Heavy and light chain substitutions at the helical face of the archaeal division protein SepF

The surface covered by the binder is a compact patch of SepF, an archaeal cell division protein. Its centre is a helix that presents Lys37, Tyr40 and Asn41. On one side lies a loop containing Pro16 and Glu18, and on the other are Thr73 and Met90. The patch therefore mixes an aromatic ring, greasy side chains, a positive charge and an acidic loop. Structures and binding outcomes alike come from a structure prediction model; none is measured.

The target sequence is: MDLDLSDYEEVVENEPAEMYIRIAELNNLNDIPDLKKEIYNGNMLLVDISLIKQDKFNLDRAIKELKQVVEDTHGDIAGIGEDQIILAPMGVRINRSKIIGAKK

The binder is an antibody Fv, with each chain numbered sequentially from its first residue. The starting sequences are: VH: QVQLVQSGAEVKKPGASVKVSCKASGYRFRGYFMHWVRQAPGQGLEWMGWINIKNGLTNYTQMFQGRVTMTRDTSISTAYMEVSRLRSDDTAVYYCARDMDEGTISPILDVWGKGTTVTVSS VL: QSALTQPPSASGSPGQSVTISCTGTSSDVGYSSYVSWYQQHPGKAPKLMIYEDSKRPSGVPDRFSGSKSGNTASLTVSGLQAEDEADYYCSSDADAVNVVFGGGTKLTVL

In silico complex, binder last:
Amino acid sequence: MDLDLSDYEEVVENEPAEMYIRIAELNNLNDIPDLKKEIYNGNMLLVDISLIKQDKFNLDRAIKELKQVVEDTHGDIAGIGEDQIILAPMGVRINRSKIIGAKK
Amino acid sequence: QVQLVQSGAEVKKPGASVKVSCKASGYRFRGYFMHWVRQAPGQGLEWMGWINIKNGLTNYTQMFQGRVTMTRDTSISTAYMEVSRLRSDDTAVYYCARDMDEGTISPILDVWGKGTTVTVSS
Amino acid sequence: QSALTQPPSASGSPGQSVTISCTGTSSDVGYSSYVSWYQQHPGKAPKLMIYEDSKRPSGVPDRFSGSKSGNTASLTVSGLQAEDEADYYCSSDADAVNVVFGGGTKLTVL
Repeated sequence: MDLDLSDYEEVVENEPAEMYIRIAELNNLNDIPDLKKEIYNGNMLLVDISLIKQDKFNLDRAIKELKQVVEDTHGDIAGIGEDQIILAPMGVRINRSKIIGAKK
Repeated sequence: QVQLVQSGAEVKKPGASVKVSCKASGYRFRGYFMHWVRQAPGQGLEWMGWINIKNGLTNYTQMFQGRVTMTRDTSISTAYMEVSRLRSDDTAVYYCARDMDEGTISPILDVWGKGTTVTVSS
Repeated sequence: QSALTQPPSASGSPGQSVTISCTGTSSDVGYSSYVSWYQQHPGKAPKLMIYEDSKRPSGVPDRFSGSKSGNTASLTVSGLQAEDEADYYCSSDADAVNVVFGGGTKLTVL
């Protein structure tokens, strides 16, 4: 068996990606419009909520607004670990089952 | 050369529908949002909404929600805008216009079609 | 309804400078938004003249300049020429993903 690994695909450097994963930190409610814009653009978001998490009132309001945007765009939203959420745009679903590290 | 070529003038009766086309050339069509803007005779510009060409997501102003449908066919680089239940005050020139930024909504409209005159008369 | 107020008209003589204002209301529109300016000759499509408050697209003469202070954006046309006679519209990115146009200003070259 020849498993030589030289066949990796390369990204075409001169073309924009079909989708980006954007990294964000949610600090206050004023950040929400920019997060919504990424979903309208068709991008995924990985959002750190550690700083706003201490303010449960504003965190709940922020999550409610983000849930509305994914409903309107037919996207998805899920928590990852303790301090992160992931948002997905139209046409993308978050599978909640782990493929590695899940108990059987 | 970046170009947007729109379909020809239309005359419609109240209650009918109109579908305007906008054929793009000279750029990566799927990479940019497309806007639609109308202008009634002697009036200012009125933004109607946009379509994300990549995935088909649309965003309409509340005035047009339920009456407008924006679509696209990427195989022929063409965007479409349809207005249903036409009224006499829908008489206007309808423009397509490209969003300036690739991959994101700016929204800045850098390239415009020449417009399509739609006349609604009884 | 427009959240952007423009004077309905402006005028100047050839060679002079004219400034057209565009003022946002106290709503959320305009206070952290970028402003663009469009020129429209009669019977023609609008043409982008200024974006991001002050940037000019390729091919727009440098006698067109844009600025913004507080809630007011300004388009200045220096060295006024006959072909500058047109309607001018400002716009802003209402809530980051929508467009709001001003009512337009008719510029007359005397």

In the starting design, heavy Trp50 and Leu57 in CDR-H2 lie against target Tyr40, and Leu57 also reaches Thr73 and Met90. Heavy Arg30 in CDR-H1 forms a salt bridge with target Glu18. In CDR-H3, heavy Thr104 hydrogen-bonds to target Asn41, while the backbone of heavy Ile105 bonds to Lys37 and Asn41. The light chain contributes mainly Val97, against Tyr40. Each step below substitutes residues in the parent sequence, the best design so far.

With heavy Thr104 to Tyr, the binder is predicted to bind the target much less tightly. Threonine's hydrogen bond to target Asn41 is the contact at stake in CDR-H3. The model settles on no reliable placement for the variant, so the new contacts cannot be read. Tyrosine is far larger than threonine and may lack room in this setting. The parent sequence stays unchanged.

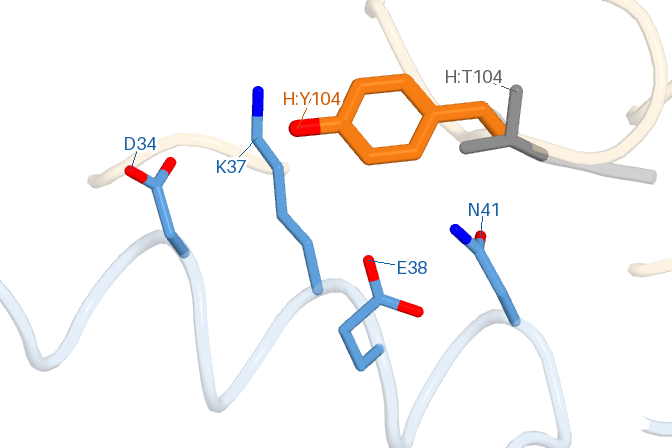
Heavy Thr104 to Tyr beside target Asp34, Lys37, Glu38 and Asn41, with the old side chain in gray, the new one in orange and the target's residues in blue. These views use one predicted model apiece and draw its polar contacts as dashes; a bond that most other predictions lack is treated as absent in the text.

The predicted effect of heavy Phe33 to Ile, Leu57 to Asp, Gly103 to Lys and Ile105 to Phe, judged against the parent sequence, is a large reduction. Leu57 covers target Tyr40, Thr73 and Met90, and an aspartate there would put a charge among largely nonpolar neighbours, a likely handicap. Again no dependable placement emerges, and the four substitutions cannot be told apart. None is kept.

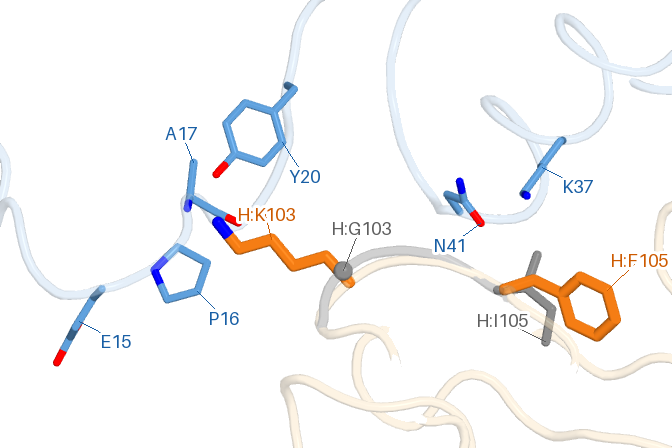
Heavy Ile105 to Phe and Gly103 to Lys, laid onto the earlier design's pose near target Glu15, Pro16, Ala17, Tyr20, Lys37 and Asn41.

The variant with heavy Arg28 to Glu, Phe33 to Leu, Asn55 to Trp and Ile105 to Leu shows a large predicted loss in affinity for the target. In the parent sequence Arg28 rests on Pro16, Asn55 on Met90 and Ile105 on Lys37. The variant's own contacts are too uncertain to describe. Glutamate at 28 places a negative charge near the target's acidic loop, which may contribute, but the step does not separate the four. The parent sequence stands.

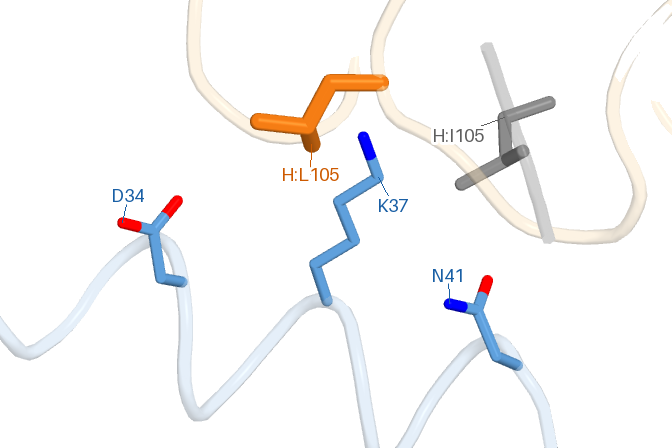
Heavy Ile105 to Leu, laid onto the earlier design's pose near target Asp34, Lys37 and Asn41.

The binder is altered by light Ser32 to Arg. Its grip on the target is thereby tightened, according to the prediction. Serine at this CDR-L1 position makes no steady contact, whereas the arginine forms a salt bridge with target Asp34. The pairing of opposite charges is a plausible reason for the gain, and here the substitution stands alone. Light Arg32 is carried forward into the parent sequence.

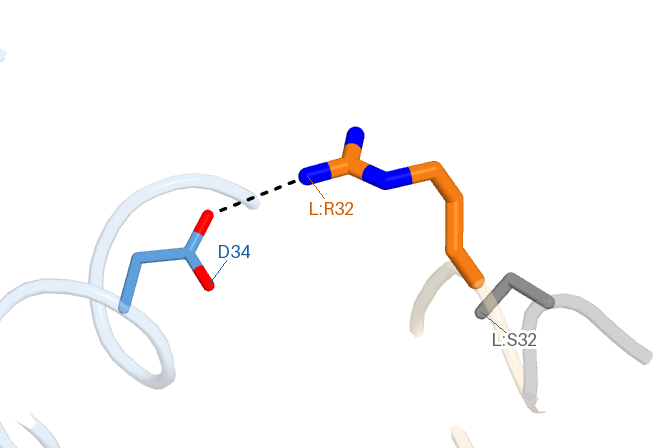
Light Ser32 to Arg beside target Asp34.

With heavy Phe33 to Trp, the binder is predicted to bind the target much less tightly. Phenylalanine at this CDR-H1 position lies against target Asn41. Tryptophan touches both Tyr40 and Asn41 and hydrogen-bonds to Asn41, yet the backbone bond from heavy Ile105 to Asn41 disappears. The larger ring may disturb its surroundings, so that what it gains locally costs more elsewhere. Phe33 is retained.

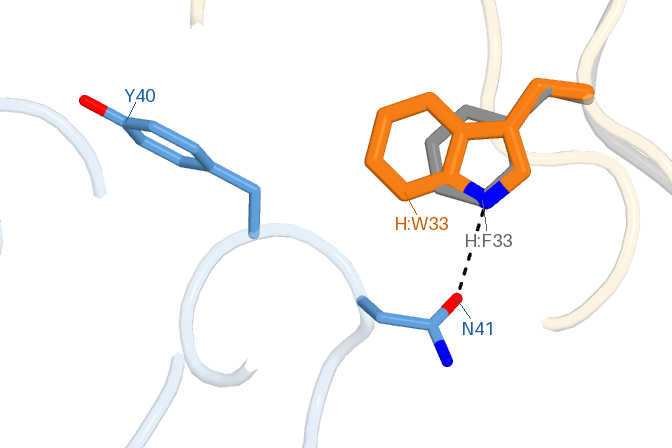
Heavy Phe33 to Trp beside target Tyr40 and Asn41.

The predicted effect of heavy Thr104 to Tyr, now tried in the parent sequence that carries light Arg32, is a reduction. Threonine's hydrogen bond to target Asn41 gives way to tyrosine packing against Lys37 and Asn41. Heavy Ser106 also gains a backbone bond to Lys37, and light Ala96 settles on Pro33. These additions do not explain the weaker prediction. Thr104 remains in place.

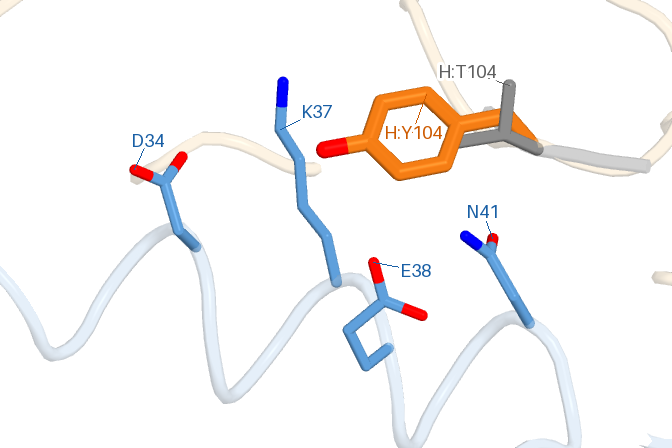
Heavy Thr104 to Tyr, in the parent carrying light Arg32, beside target Asp34, Lys37, Glu38 and Asn41.

The variant with heavy Gly31 to Phe, Trp50 to Phe and Thr104 to Tyr, together with light Ala96 to Gly, shows a predicted gain in affinity for the target. Phe50 keeps the aromatic packing on Tyr40, and Tyr104 lies against Lys37 and Asn41. Heavy Asn59 now meets Tyr40, and light Asp93 forms a salt bridge with Lys37, although light Arg32 loses its bridge to Asp34. The new charge pair may help, but no single substitution can be credited. Tyr104 alone gives a weaker prediction, so its companions evidently matter. All four are carried forward.

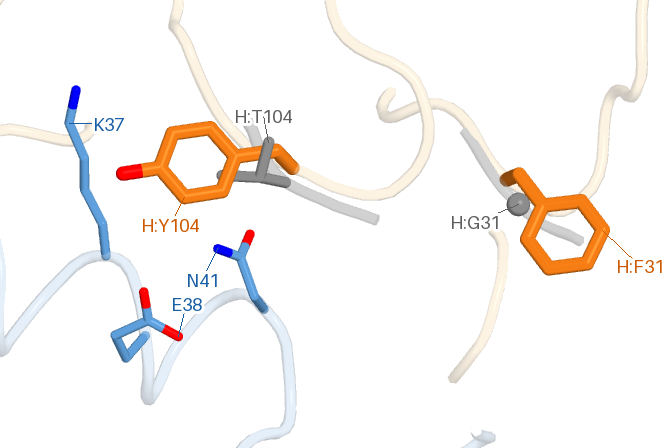
Heavy Thr104 to Tyr and Gly31 to Phe near target Lys37, Glu38 and Asn41.

The binder is altered by heavy Asn55 to Gly, Tyr104 to His and Ile105 to Tyr, with light Asp93 to Asn. Its grip on the target is thereby loosened, according to the prediction. Gly55 only grazes Met90, His104 has slight contact with Glu38 and Asn41, and Asn93 cannot maintain the salt bridge to Lys37. Tyr105 preserves its predecessor's contacts. Losing the charge at light 93 is one likely cost, though the step does not isolate it. The parent sequence is unchanged.

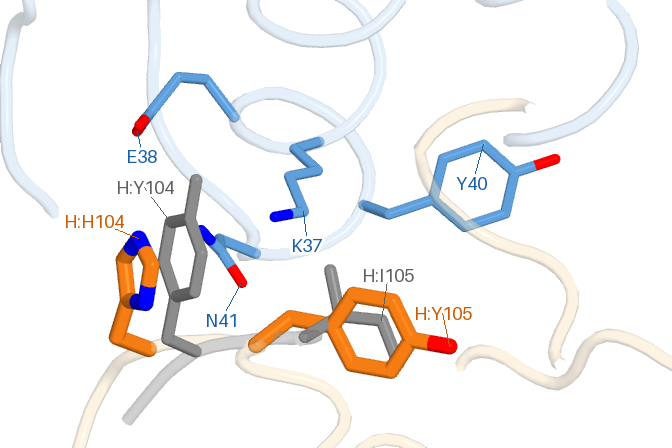
Heavy Ile105 to Tyr and Tyr104 to His near target Lys37, Glu38, Tyr40 and Asn41.

With heavy Asp101 to Met, Glu102 to Met and Gly103 to Asp, the binder is predicted to bind the target more tightly. All three sit in CDR-H3. Met102 now packs on target Pro16, where Glu102 had no steady contact; Met101 has none, and Asp103 only brushes Asn41. Light Arg32 again bridges to Asp34, while heavy Tyr104 loses its packing on Asn41. A nonpolar methionine suits a proline surface, but the three substitutions are not separated. All are carried forward.

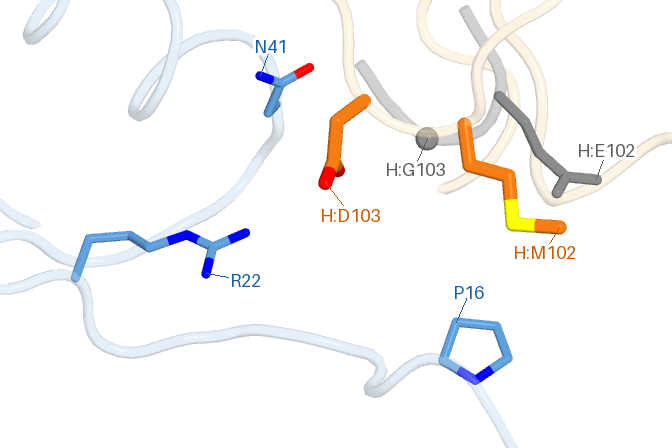
Heavy Gly103 to Asp and Glu102 to Met near target Pro16, Arg22 and Asn41.

The predicted effect of light Gly96 to Leu, judged against the parent sequence, is a large reduction. Glycine at this CDR-L3 position merely grazes Pro33 and Lys36 or Lys37 nearby; leucine packs on Lys36 and adds a backbone bond to it. Heavy Lys54 also packs on Glu18, but light Val97 no longer covers Lys37. The bulkier side chain may crowd this loop, though the contacts alone do not account for so large a drop. Gly96 is retained.

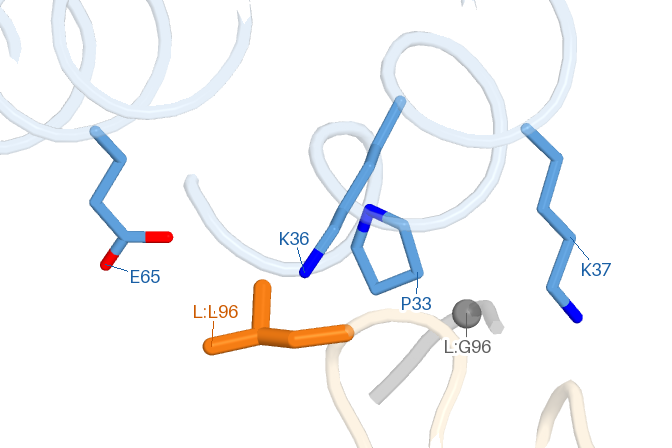
Light Gly96 to Leu near target Pro33, Lys36, Lys37 and Glu65.

The variant with heavy Asp99 to Ser and Asp103 to Asn, plus light Asp93 to Glu, shows a predicted loss in affinity for the target. Glu93 retains the salt bridge with Lys37. Ser99 makes no steady contact, as Asp99 did not, and Asn103 brushes Lys37 instead of Asn41. The contacts do not explain the loss, and the step cannot assign it to one position. The parent sequence stands.

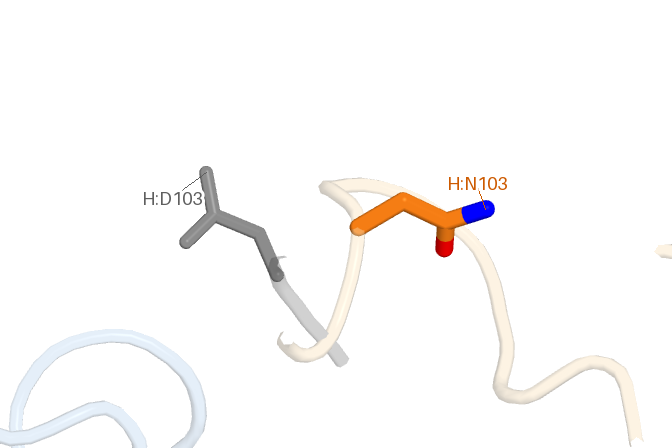
Heavy Asp103 to Asn, with the old binder laid onto the new pose and no target residue close enough to be drawn.

The binder is altered by heavy Phe31 to Tyr and Met102 to Val, with light Ser33 to Asp and Asp95 to Trp. Its grip on the target is thereby loosened, according to the prediction. Phe31 and Met102 both pack on Pro16, and neither replacement does. Light Trp95 packs on Ile32 and Pro33 and adds a backbone bond to Lys36, while light Val97 leaves Lys36. Losing nonpolar cover over Pro16 may outweigh the light chain's gains. No substitution is kept.

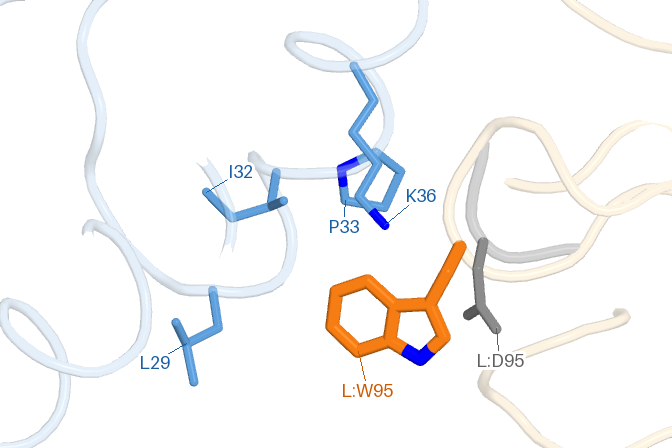
Light Asp95 to Trp near target Leu29, Ile32, Pro33 and Lys36.

With heavy Tyr104 to Phe, the binder is predicted to bind the target about as tightly as before. Tyrosine has only slight contact with Lys37 and Asn41, and phenylalanine's backbone bonds to Asn41. The two residues differ by a single hydroxyl, which seems to matter little here. With no predicted advantage, the substitution is not carried forward, and Tyr104 remains.

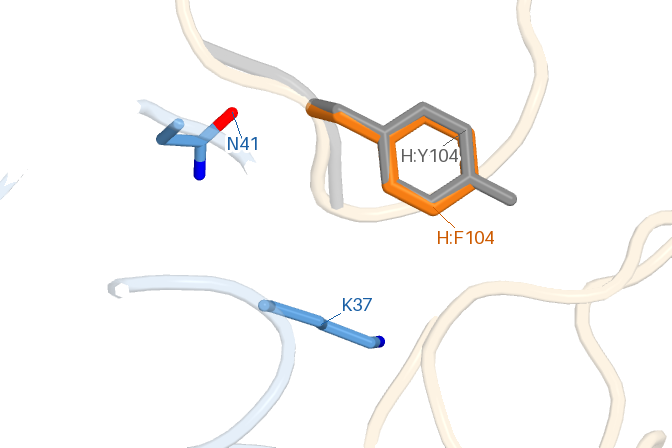
Heavy Tyr104 to Phe beside target Lys37 and Asn41.

The predicted effect of heavy Ile105 to Thr, with light Tyr31 to Glu, Asp93 to Ser and Gly96 to Pro, is a large reduction. Thr105 keeps the backbone bond to Lys37, and Pro96 gains packing on Pro33, Lys36 and Lys37. However, Glu31 loses tyrosine's hydrogen bond to the backbone of Asn30 and its packing on Asn30 and Pro33, Ser93 loses the salt bridge to Lys37, and light Arg32 loses its bridge to Asp34. These losses plausibly dominate, without showing which weighs most. The parent sequence is unchanged.

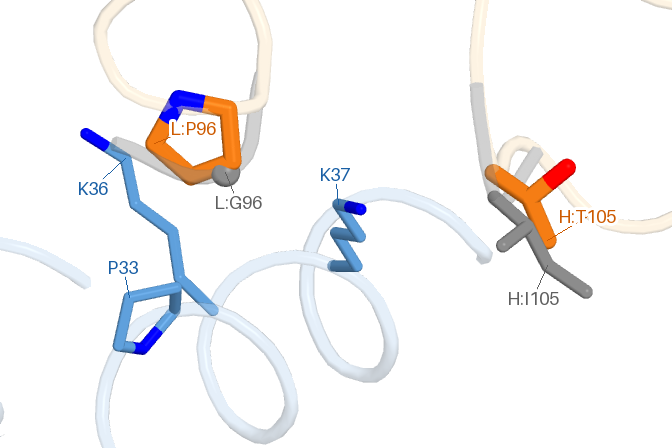
Light Gly96 to Pro and heavy Ile105 to Thr near target Pro33, Lys36 and Lys37.

The variant heavy Leu57 to Ala shows a large predicted loss in affinity for the target. Leucine in CDR-H2 packs on Tyr40, Thr73 and Met90; alanine reaches only Met90. A new hydrogen bond from heavy Lys54 to the backbone of Ala17, and packing of light Arg32 on Asn30, do not compensate. The smaller side chain probably leaves too little nonpolar contact. Leu57 is retained.

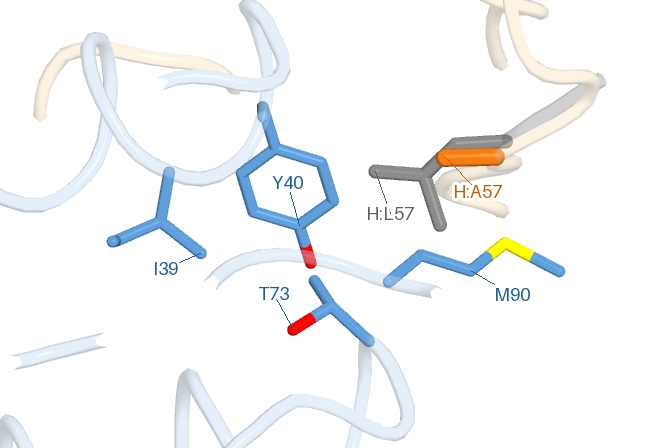
Heavy Leu57 to Ala near target Ile39, Tyr40, Thr73 and Met90.

The binder is altered by heavy Asp99 to Ser and Pro107 to Thr, with light Asn98 to Asp. Its grip on the target is thereby loosened, according to the prediction. None of the original residues has a steady contact, and only Thr107 brushes the target, at Lys37. The whole pose shifts, however, and heavy Met102 leaves Pro16. That lost packing may contribute, but the cause of the shift is unresolved. The parent sequence stands.

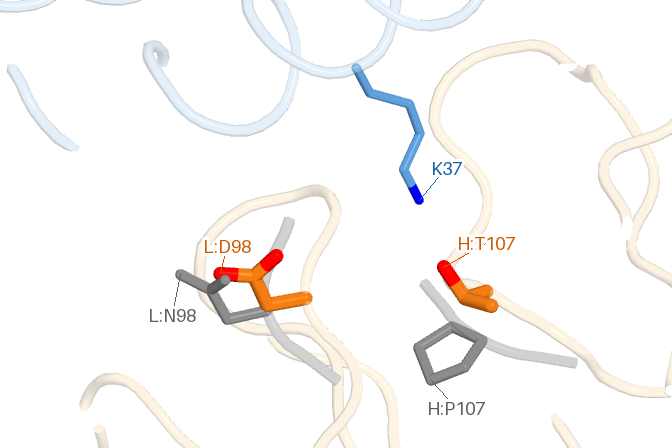
Heavy Pro107 to Thr and light Asn98 to Asp near target Lys37, with the old binder laid onto the new pose.

With light Asp93 to Lys, the binder is predicted to bind the target much less tightly. Aspartate forms a salt bridge with target Lys37; lysine makes no steady contact. Two positive charges would repel each other, which offers a simple reason for the loss. Asp93 is retained.

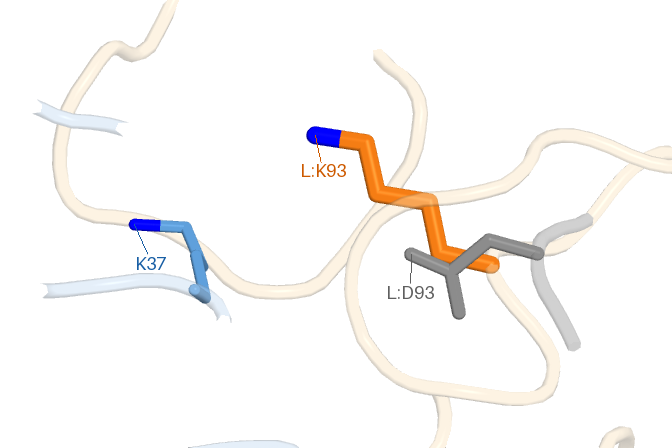
Light Asp93 to Lys beside target Lys37.

The best design overall is therefore the parent sequence set by the heavy Asp101 to Met, Glu102 to Met and Gly103 to Asp step. It also carries light Arg32 and Gly96 and heavy Phe31, Phe50 and Tyr104, and its predicted binding is far better than that of the starting design. Its sequences are: VH: QVQLVQSGAEVKKPGASVKVSCKASGYRFRFYFMHWVRQAPGQGLEWMGFINIKNGLTNYTQMFQGRVTMTRDTSISTAYMEVSRLRSDDTAVYYCARDMMMDYISPILDVWGKGTTVTVSS VL: QSALTQPPSASGSPGQSVTISCTGTSSDVGYRSYVSWYQQHPGKAPKLMIYEDSKRPSGVPDRFSGSKSGNTASLTVSGLQAEDEADYYCSSDADGVNVVFGGGTKLTVL

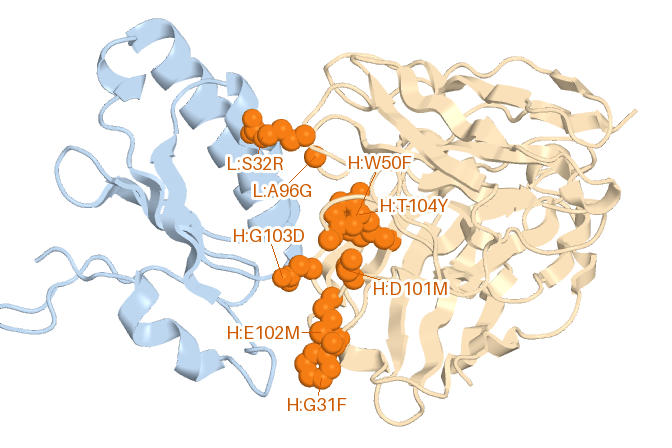
The whole final complex, with the target in pale blue, the binder in pale orange and the side chains that differ from the start as orange spheres.

The predictions favor a binder that matches each part of this surface in kind. Around target Tyr40, Thr73 and Met90, heavy 57 needs a leucine-sized nonpolar side chain; alanine alone is too small. Heavy 50 should stay aromatic over Tyr40, and heavy 33 is best left as phenylalanine, since tryptophan alone is costly. Near Pro16, nonpolar residues at heavy 31 and 102 look favorable, though neither is tested alone. Arginines at heavy 28 and 30 suit the acidic Glu15 and Glu18, with the evidence at 28 again coming from a combined step.

On the light chain, arginine at 32 suits Asp31 and Asp34. Position 93 calls for a negative charge facing Lys37: lysine is clearly unfavorable, and aspartate is the safest choice, because glutamate appears only in a weaker combination. Tyr31 merits keeping for its contacts with Asn30 and Pro33. Position 96 should stay small, as leucine alone is strongly disfavored.

Heavy 104 depends on its surroundings: tyrosine is unfavorable in the earlier parents, but tyrosine and phenylalanine are equivalent in the later one. Ile105 is best retained, although its replacements are tried only in groups. More broadly, the predictions warn against trusting added contacts alone, since several variants gain them and still fare worse.